Target: the bromodomain of ATPase with bromodomain protein Abo2, from Schizosaccharomyces pombe: KIKNKIQVKLSSILEMLRSRYKKFKKPIIDLNDIYIDESNERVVKGKSKDNFEYFLSGNTVTRKKDNACFKMMNFEEIERRLWSGRYCTPKEFLRDIKMIKQDAILSGDVNLKHKAKEMFAHAELNVDEL
Starting design, a nanobody (VHH) that serves as the first reference: QVQLVESGGGLVQAGGSLTLSCVASGRTFSLYNMGWFRQAPGKEREFVAAINWDDGITNYADSVKGRFTISRDDAKNTVYLQMNSLKPEETAVYYCAAVDILDPAYLDDPDNYWGQGTQVTVSS

Predicted starting complex, target first:
Amino acid sequence: KIKNKIQVKLSSILEMLRSRYKKFKKPIIDLNDIYIDESNERVVKGKSKDNFEYFLSGNTVTRKKDNACFKMMNFEEIERRLWSGRYCTPKEFLRDIKMIKQDAILSGDVNLKHKAKEMFAHAELNVDEL
Amino acid sequence: QVQLVESGGGLVQAGGSLTLSCVASGRTFSLYNMGWFRQAPGKEREFVAAINWDDGITNYADSVKGRFTISRDDAKNTVYLQMNSLKPEETAVYYCAAVDILDPAYLDDPDNYWGQGTQVTVSS
């Protein structure tokens, strides 16, 4: 069926991306290394590897230094969306991949920015070939 | 890759209206923030209006708020700029842009796409 065919093709693309760009398996802002003080109701201070402080308010992750807003998209979340049937078109898949690129650019890490630009270009190329 | 072609420029009298169009080619048009910028002779390029790719929120330069409206039609890969109550100082070449980040610090990124521009001339 059409949706199963799209899921298989997008899954193949995602596997290629995951194997080549392992840094994007999880969000580029690593909140798992952070001790979250529950008494801090609407604000989460993070001690991420980049030593910046972050606010977590609902689903928004915002860097205190410059108020940069991160989507926190990653390959694990894209895989969950893919198998739950959220992608009806290849453009919807690319939209989520682009969020990874945007977060990488906002991070200010030059190497991560370059990898994310390369990753997105490969995703575009493979989707164009569908 | 995205190519941008502006149209709709021309000569208009002060107080008049003009609609600019920007037609984009490329599979990922809906994945870019789209903006209009303008540059008058001897001046730096300045921001006019933008529309976000993900939530459709619009932003305008203070000088055009209430008179200009940006919109996008992703089905036609087209961005529009409706310009009302035009003033002579708005004479400029207007450029359409497709950018990842709508921030002056990121406008020189080589991955951003710019059109060739369309001339708008507002006579007094």

Every structure and every change in binding described here is computed; none has been measured.

### Trial 1: Asp111→Glu

Applied to this binder, Asp111→Glu is predicted to be neutral for binding the target. Position 111 (numbering is sequential along each chain shown) lies late in CDR3, the third binding loop. In the reference, Asp111 forms a salt bridge with the target's Lys117 and packs against it. Glu111 keeps both contacts and adds a salt bridge with the target's Lys101. The replacement preserves the negative charge and lengthens the side chain by one carbon, which probably explains why so little changes: the lysines still face an acid. The extra salt bridge brings no predicted gain. The starting design remains the reference.

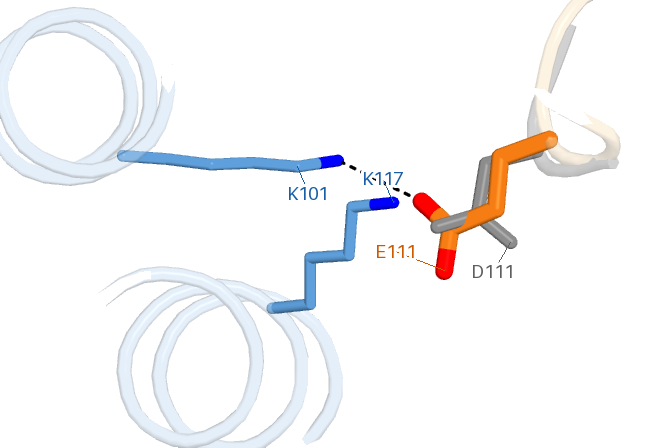
Close-up of Asp111→Glu, with the old side chain in gray, the new one in orange, and target residues Lys101 and Lys117 in blue. In every panel, a dashed line is a polar contact in that particular model; the text follows the consensus of the predictions, so the two can differ.

### Trial 2: Arg27→Gly + Ile101→Asp + Tyr106→Arg

Once Arg27→Gly + Ile101→Asp + Tyr106→Arg is made, the binder is expected to grip the target far more loosely than the reference does. In the reference, Arg27 in CDR1 forms a salt bridge with the target's Asp128, while two CDR3 residues make nonpolar contacts: Ile101 with Leu106 and Tyr106 with Ile105. The model does not place the variant reliably, so no new contacts can be read. Glycine has no side chain to replace arginine's charge, and the other two replacements put charged groups where the reference meets hydrophobic target residues. Either change could plausibly hurt, but the trial cannot separate them. The reference is unchanged.

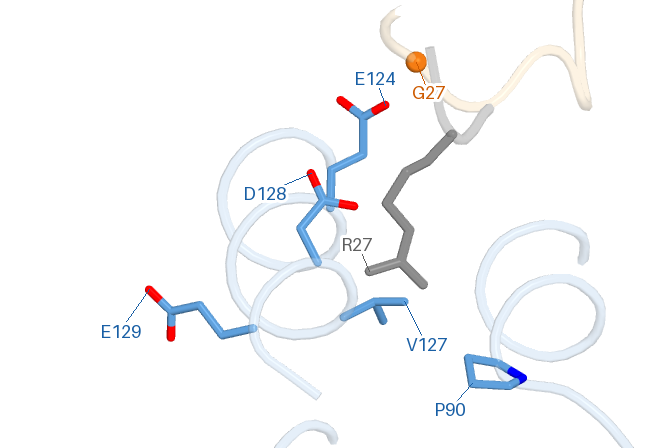
Close-up of Arg27→Gly, with the variant laid onto the earlier design's pose and target residues Pro90, Glu124, Val127, Asp128 and Glu129 drawn.

### Trial 3: Ser30→Asp + Asp103→Ile + Ala105→Asp

The computed verdict on Ser30→Asp + Asp103→Ile + Ala105→Asp is improved binding, by a large margin. None of the three original residues, one in CDR1 and two in CDR3, has a steady contact with the target. In the variant, Asp30 packs against the target's Lys91 and forms a salt bridge with it, and Ile103 packs on Leu106. Asp105 still has no steady contact. Elsewhere, the binder's Asp109 loses its salt bridge with Lys113. An acid beside a lysine and a nonpolar side chain beside a leucine are both sensible pairings, and they may account for the gain, though the trial does not show how much each contributes. All three replacements are carried forward in the new reference.

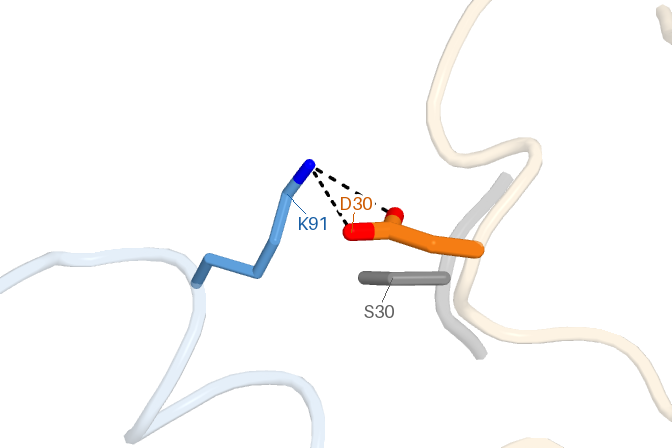
Close-up of Ser30→Asp, with target residue Lys91 drawn.

### Trial 4: Trp53→Ser

Next to the reference, the Trp53→Ser variant is predicted to bind the target worse. Trp53, in CDR2, spreads over the target's Arg95, Lys98, Met99 and Gln102 and hydrogen-bonds to Gln102. Ser53 retains only a hydrogen bond to Lys98. The surroundings shift too: Tyr32 gains a hydrogen bond to Glu124 and Tyr106 packs on Leu106, but Asp54 loses its salt bridge with Lys71 and Asp100 loses the one with Lys98. The likeliest reason for the decline is size, since serine is too small to replace the broad aromatic surface of tryptophan. The reference keeps Trp53.

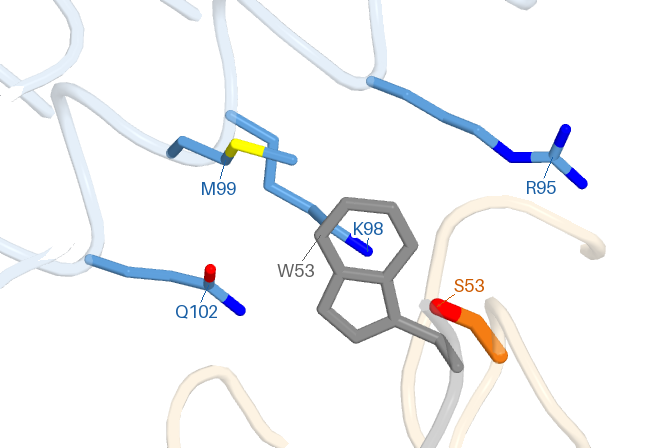
Close-up of Trp53→Ser, with target residues Arg95, Lys98, Met99 and Gln102 drawn.

### Trial 5: Leu31→Pro

For Leu31→Pro, the predicted affinity flag reads down, and steeply. Leu31 sits in CDR1, where its side chain packs on the target's Leu94 and Arg95 and its backbone hydrogen-bonds to Lys98. With proline in place, the model finds no dependable arrangement at this position, so the new contacts are unknown. One property of proline is certain, however: within a chain its backbone nitrogen carries no hydrogen, and its ring restricts the backbone. A loop that relies on its backbone at this point may tolerate that poorly. The reference stays as it was.

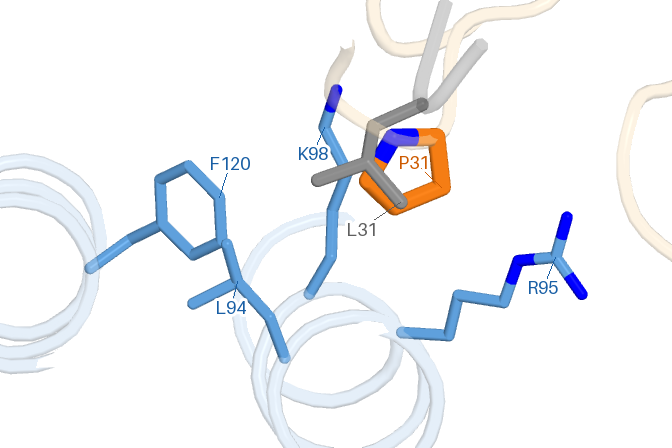
Close-up of Leu31→Pro, with target residues Leu94, Arg95, Lys98 and Phe120 drawn.

### Trial 6: Leu102→Phe

Applied to this binder, Leu102→Phe is predicted to be beneficial for binding the target. Residue 102 lies in CDR3 and has no steady contact with the target, either as leucine or as phenylalanine. The one recorded difference is next door, where Ile103 now also packs on the target's Ile105. The larger aromatic side chain may help to settle the loop and so support its neighbor, but this is only an inference, and the contacts do not explain the gain directly. Phe102 is carried forward.

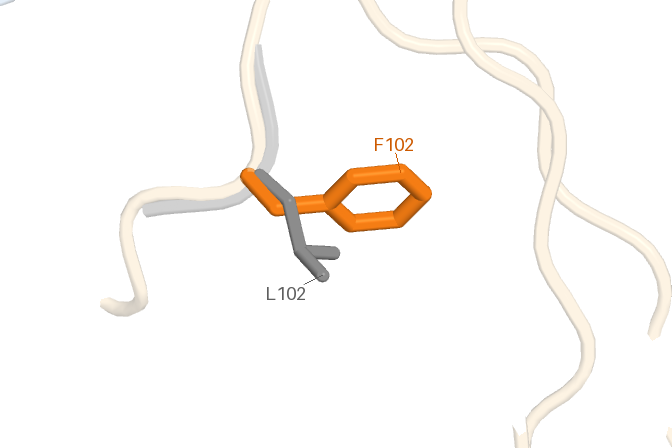
Close-up of Leu102→Phe, with no target residue close enough to be drawn.

### Trial 7: Asp109→Asn

Once Asp109→Asn is made, the binder is expected to grip the target far more loosely than the reference does. In CDR3, Asp109 forms a salt bridge with the target's Lys117; Asn109 has only a hydrogen bond to the same lysine. Asparagine is close to aspartate in size but carries no charge, so the lost charge is the likely cause. Some contacts appear elsewhere, including Thr28 with Glu124 and Leu31 with Phe120, but CDR3 loses others: Ile101 and Ile103 no longer pack on Ile105, nor Asp100 on Lys101. The reference keeps Asp109.

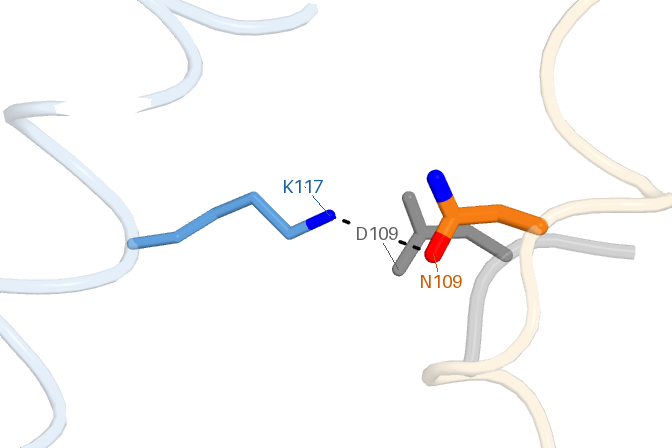
Close-up of Asp109→Asn, with target residue Lys117 drawn.

### Trial 8: Arg27→Lys + Tyr32→Met + Asp100→Ser

The computed verdict on Arg27→Lys + Tyr32→Met + Asp100→Ser is greatly reduced binding. In the reference, the CDR1 residue Arg27 forms a salt bridge with the target's Asp128, and nearby Tyr32 makes only marginal contact with Lys98. Asp100, in CDR3, does more, with salt bridges to Lys98 and Lys101 and packing that extends to Ile105. The variant's pose is too uncertain to show what replaces these contacts. Lysine keeps the positive charge at position 27, whereas serine removes the negative charge at 100, so the latter is a plausible source of the loss, though not one this trial isolates. The reference is retained.

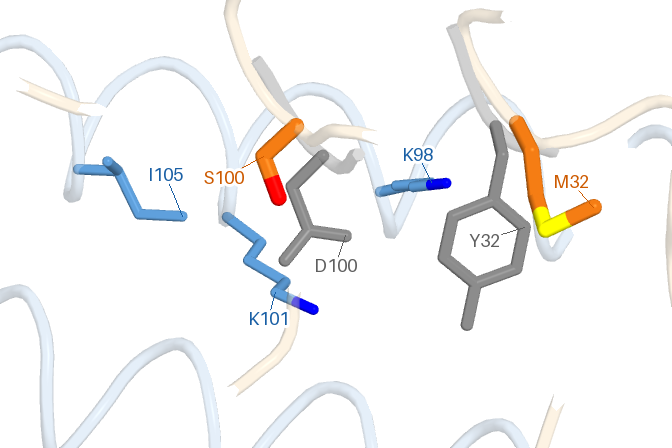
Close-up of Tyr32→Met and Asp100→Ser, with target residues Lys98, Lys101 and Ile105 drawn.

### Trial 9: Asp30→Ser + Ile103→Asp + Tyr106→Asp

Next to the reference, the Asp30→Ser + Ile103→Asp + Tyr106→Asp variant is predicted to bind the target far worse. Asp30 has a salt bridge with the target's Lys91, Ile103 packs on Ile105 and Leu106, and Tyr106 packs on Ile105 and Lys113. Once again the model gives no trustworthy placement for the new side chains. The variant removes one acid from beside a lysine and puts two acids where the reference meets hydrophobic residues, a poor match in polarity. The share of each replacement remains unknown, and the reference stands.

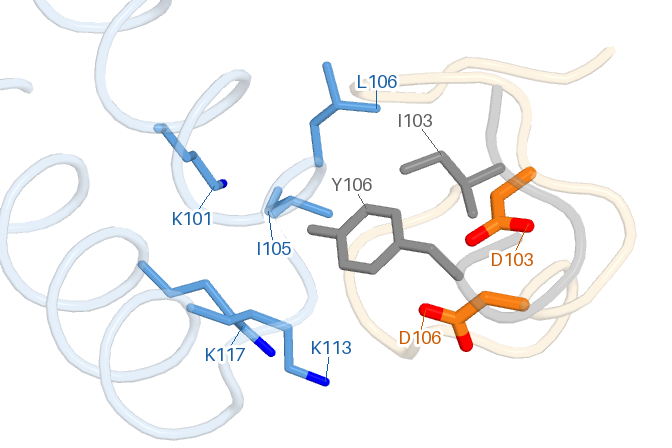
Close-up of Ile103→Asp and Tyr106→Asp, with the variant laid onto the earlier design's pose and target residues Lys101, Ile105, Leu106, Lys113 and Lys117 drawn.

### Trial 10: Asp30→Ser + Asn52→Ser + Tyr106→Asp

For Asp30→Ser + Asn52→Ser + Tyr106→Asp, the predicted affinity flag is down, again by a large margin. Here the contacts can be read. Ser30 keeps a hydrogen bond to the target's Lys91 in place of the salt bridge, and Asp106 exchanges packing on Ile105 and Lys113 for a salt bridge with Lys113. Residue 52, in CDR2, has no steady contact before or after. Asp109 regains a salt bridge with Lys113, yet Ile101 and Ile103 lose their packing on Leu106, and Ile103 also leaves Ile105. The new charge pairs apparently do not compensate for the lost nonpolar contact. The reference does not change.

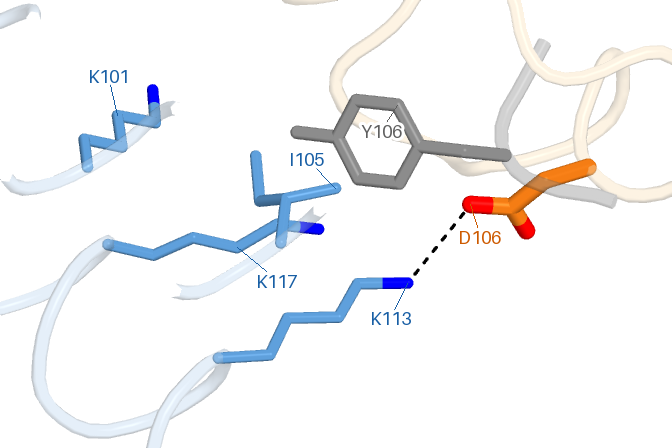
Close-up of Tyr106→Asp, with target residues Lys101, Ile105, Lys113 and Lys117 drawn.

### Trial 11: Leu31→Phe + Tyr32→Gly + Asp54→Asn

Applied to this binder, Leu31→Phe + Tyr32→Gly + Asp54→Asn is predicted to be strongly detrimental to binding the target. In the reference, Leu31 packs on the target's Leu94 and Arg95 and its backbone hydrogen-bonds to Lys98; Tyr32 touches Lys98 only lightly; and Asp54, in CDR2, forms a salt bridge with Lys71. No reliable pose emerges for the variant. The replacements enlarge one side chain, remove another and neutralize a charge, and nothing here shows which matters most. The reference is kept.

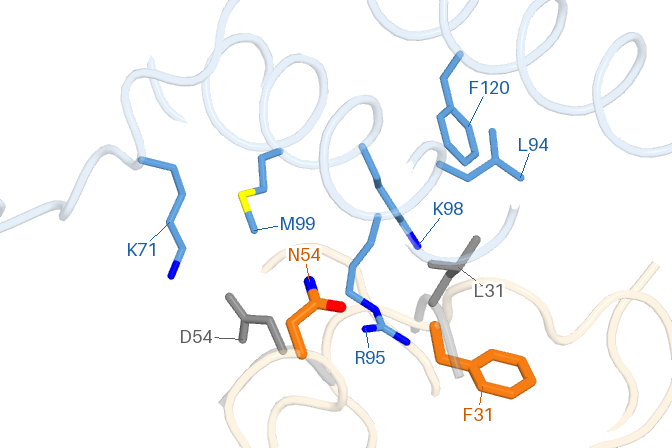
Close-up of Leu31→Phe and Asp54→Asn, with target residues Lys71, Leu94, Arg95, Lys98, Met99 and Phe120 drawn.

### Trial 12: Ile103→Val

Once Ile103→Val is made, the binder is expected to grip the target more tightly than the reference does. Val103 still packs on the target's Leu106 but gives up Ile105, while the neighboring Ile101 gains packing on Gln102. Valine is slightly smaller than isoleucine and equally nonpolar, so the character of the contact is preserved. Why the smaller side chain should be better is not evident from the contacts, which show one lost and one gained. Val103 enters the reference.

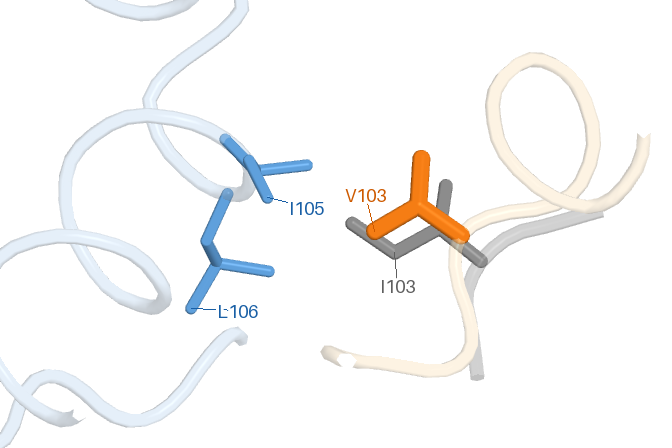
Close-up of Ile103→Val, with target residues Ile105 and Leu106 drawn.

### Trial 13: Asp54→Val

The computed verdict on Asp54→Val is essentially unchanged binding. The CDR2 residue Asp54 forms a salt bridge with the target's Lys71. Val54 loses it and packs on Met99 instead, a contact that Trp53 gives up, while Val103 gains packing on Ile105. The nonpolar contacts may offset the lost charge pair. The reference retains Asp54.

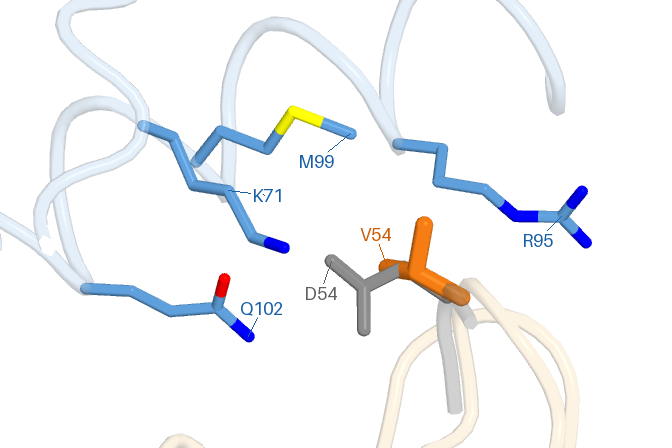
Close-up of Asp54→Val, with target residues Lys71, Arg95, Met99 and Gln102 drawn.

### Trial 14: Arg27→Tyr + Leu31→Trp + Asp54→Tyr

Next to the reference, the Arg27→Tyr + Leu31→Trp + Asp54→Tyr variant is predicted to bind the target far worse. Several new contacts form. Tyr27 packs on the target's Glu124 and hydrogen-bonds to it, Trp31 packs on Lys91 and Leu94 and keeps the backbone hydrogen bond to Lys98, and Tyr54 packs on Arg95 and Met99. Against this, Leu31's packing on Arg95 and Asp54's salt bridge with Lys71 disappear, and Trp53 loses Lys98, Met99 and Gln102. Three bulky aromatics may crowd the surface that Trp53 occupies, but their effects cannot be separated. The reference remains in place.

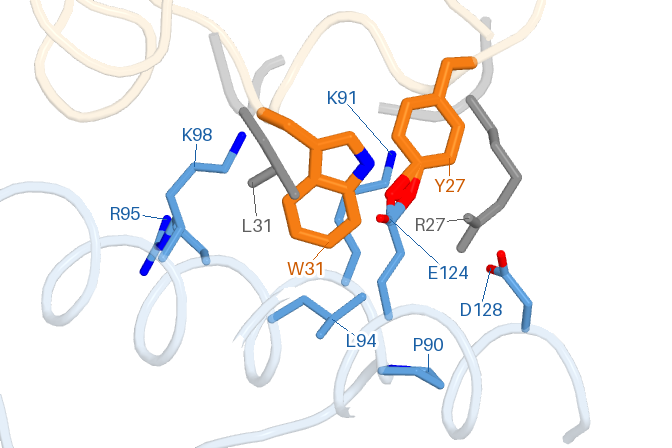
Close-up of Arg27→Tyr and Leu31→Trp, with target residues Pro90, Lys91, Leu94, Arg95, Lys98, Glu124 and Asp128 drawn.

### Trial 15: Asp100→Thr

For Asp100→Thr, the predicted affinity flag is down, by a large margin. Thr100 still packs on the target's Lys98, Lys101 and Ile105, but both of the salt bridges that Asp100 makes with the two lysines are gone. Since packing survives and charge does not, the missing negative charge is the probable reason. The reference keeps Asp100.

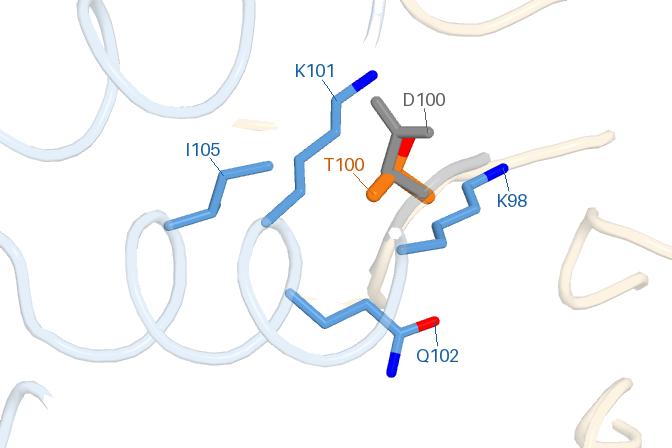
Close-up of Asp100→Thr, with target residues Lys98, Lys101, Gln102 and Ile105 drawn.

### Trial 16: Tyr32→Phe

Applied to this binder, Tyr32→Phe is predicted to be neutral for binding the target. The replacement removes only a hydroxyl group, and the ring keeps the same marginal contact with the target's Lys98. Trp53 loses packing on Lys98 and Gln102, while Val103 gains Ile105. The hydroxyl therefore appears dispensable here. The reference does not change.

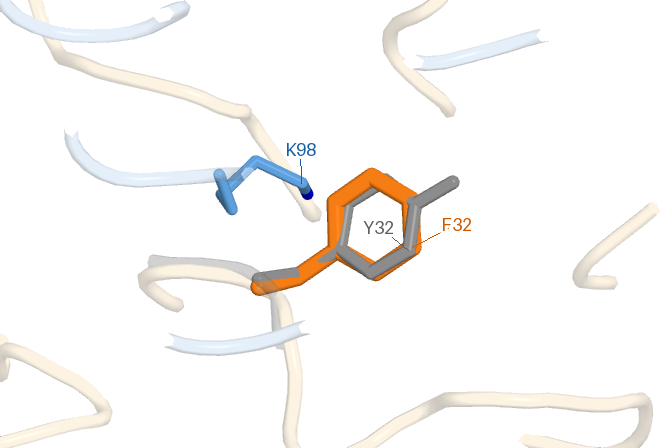
Close-up of Tyr32→Phe, with target residue Lys98 drawn.

### Final design and what the target favors

The best design overall is the reference set in trial 12, which carries Ser30→Asp, Leu102→Phe, Asp103→Val and Ala105→Asp. It is predicted to bind far better than the starting design: QVQLVESGGGLVQAGGSLTLSCVASGRTFDLYNMGWFRQAPGKEREFVAAINWDDGITNYADSVKGRFTISRDDAKNTVYLQMNSLKPEETAVYYCAAVDIFVPDYLDDPDNYWGQGTQVTVSS

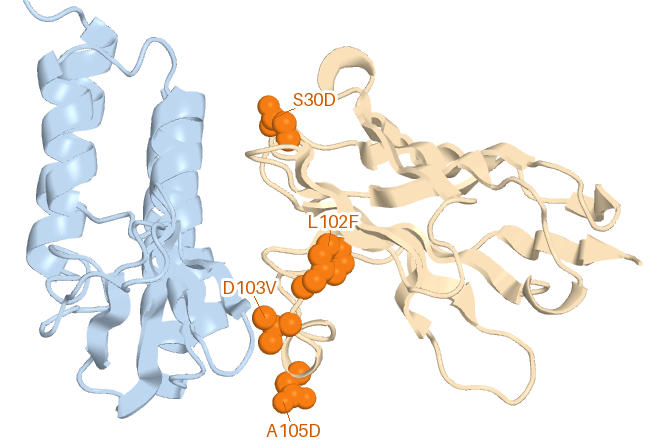
The whole final complex, with the target in pale blue, the binder in pale orange, and the side chains that differ from the start shown as orange spheres.

The target presents a lysine-rich helical surface with nonpolar residues set into it, and the predictions favor a binder that answers both features.

Acids suit the lysines. Asp100 (facing Lys98 and Lys101) and Asp109 (facing Lys117) are the clearest cases, since a neutral replacement alone at either is predicted to be very costly. Position 111 accepts aspartate or glutamate. Asp30, facing Lys91, looks favorable, but it was only ever changed alongside other residues. Asp54 is less critical: valine alone is tolerated there, perhaps because the neighboring Asp55 also pairs with Lys71.

Nonpolar and aromatic side chains suit the rest. Position 53 favors the broad tryptophan over serine. Position 31 favors leucine; proline alone is strongly disfavored, and phenylalanine and tryptophan fared badly only in combinations. Position 103 favors valine over isoleucine beside Leu106. Ile101 and Tyr106 appear to want to stay nonpolar and aromatic, respectively, although their replacements were never tested singly. Phe102 helps without touching the target, for reasons the contacts leave open, and position 32 accepts tyrosine or phenylalanine.

The predictions advise against neutralizing Asp100 or Asp109, placing proline at 31, or shrinking Trp53. They also suggest caution, with less certainty, about putting charges at 101, 103 or 106. A new contact is no guarantee of a gain: several variants acquire salt bridges or packing and are still predicted to bind no better, or much worse.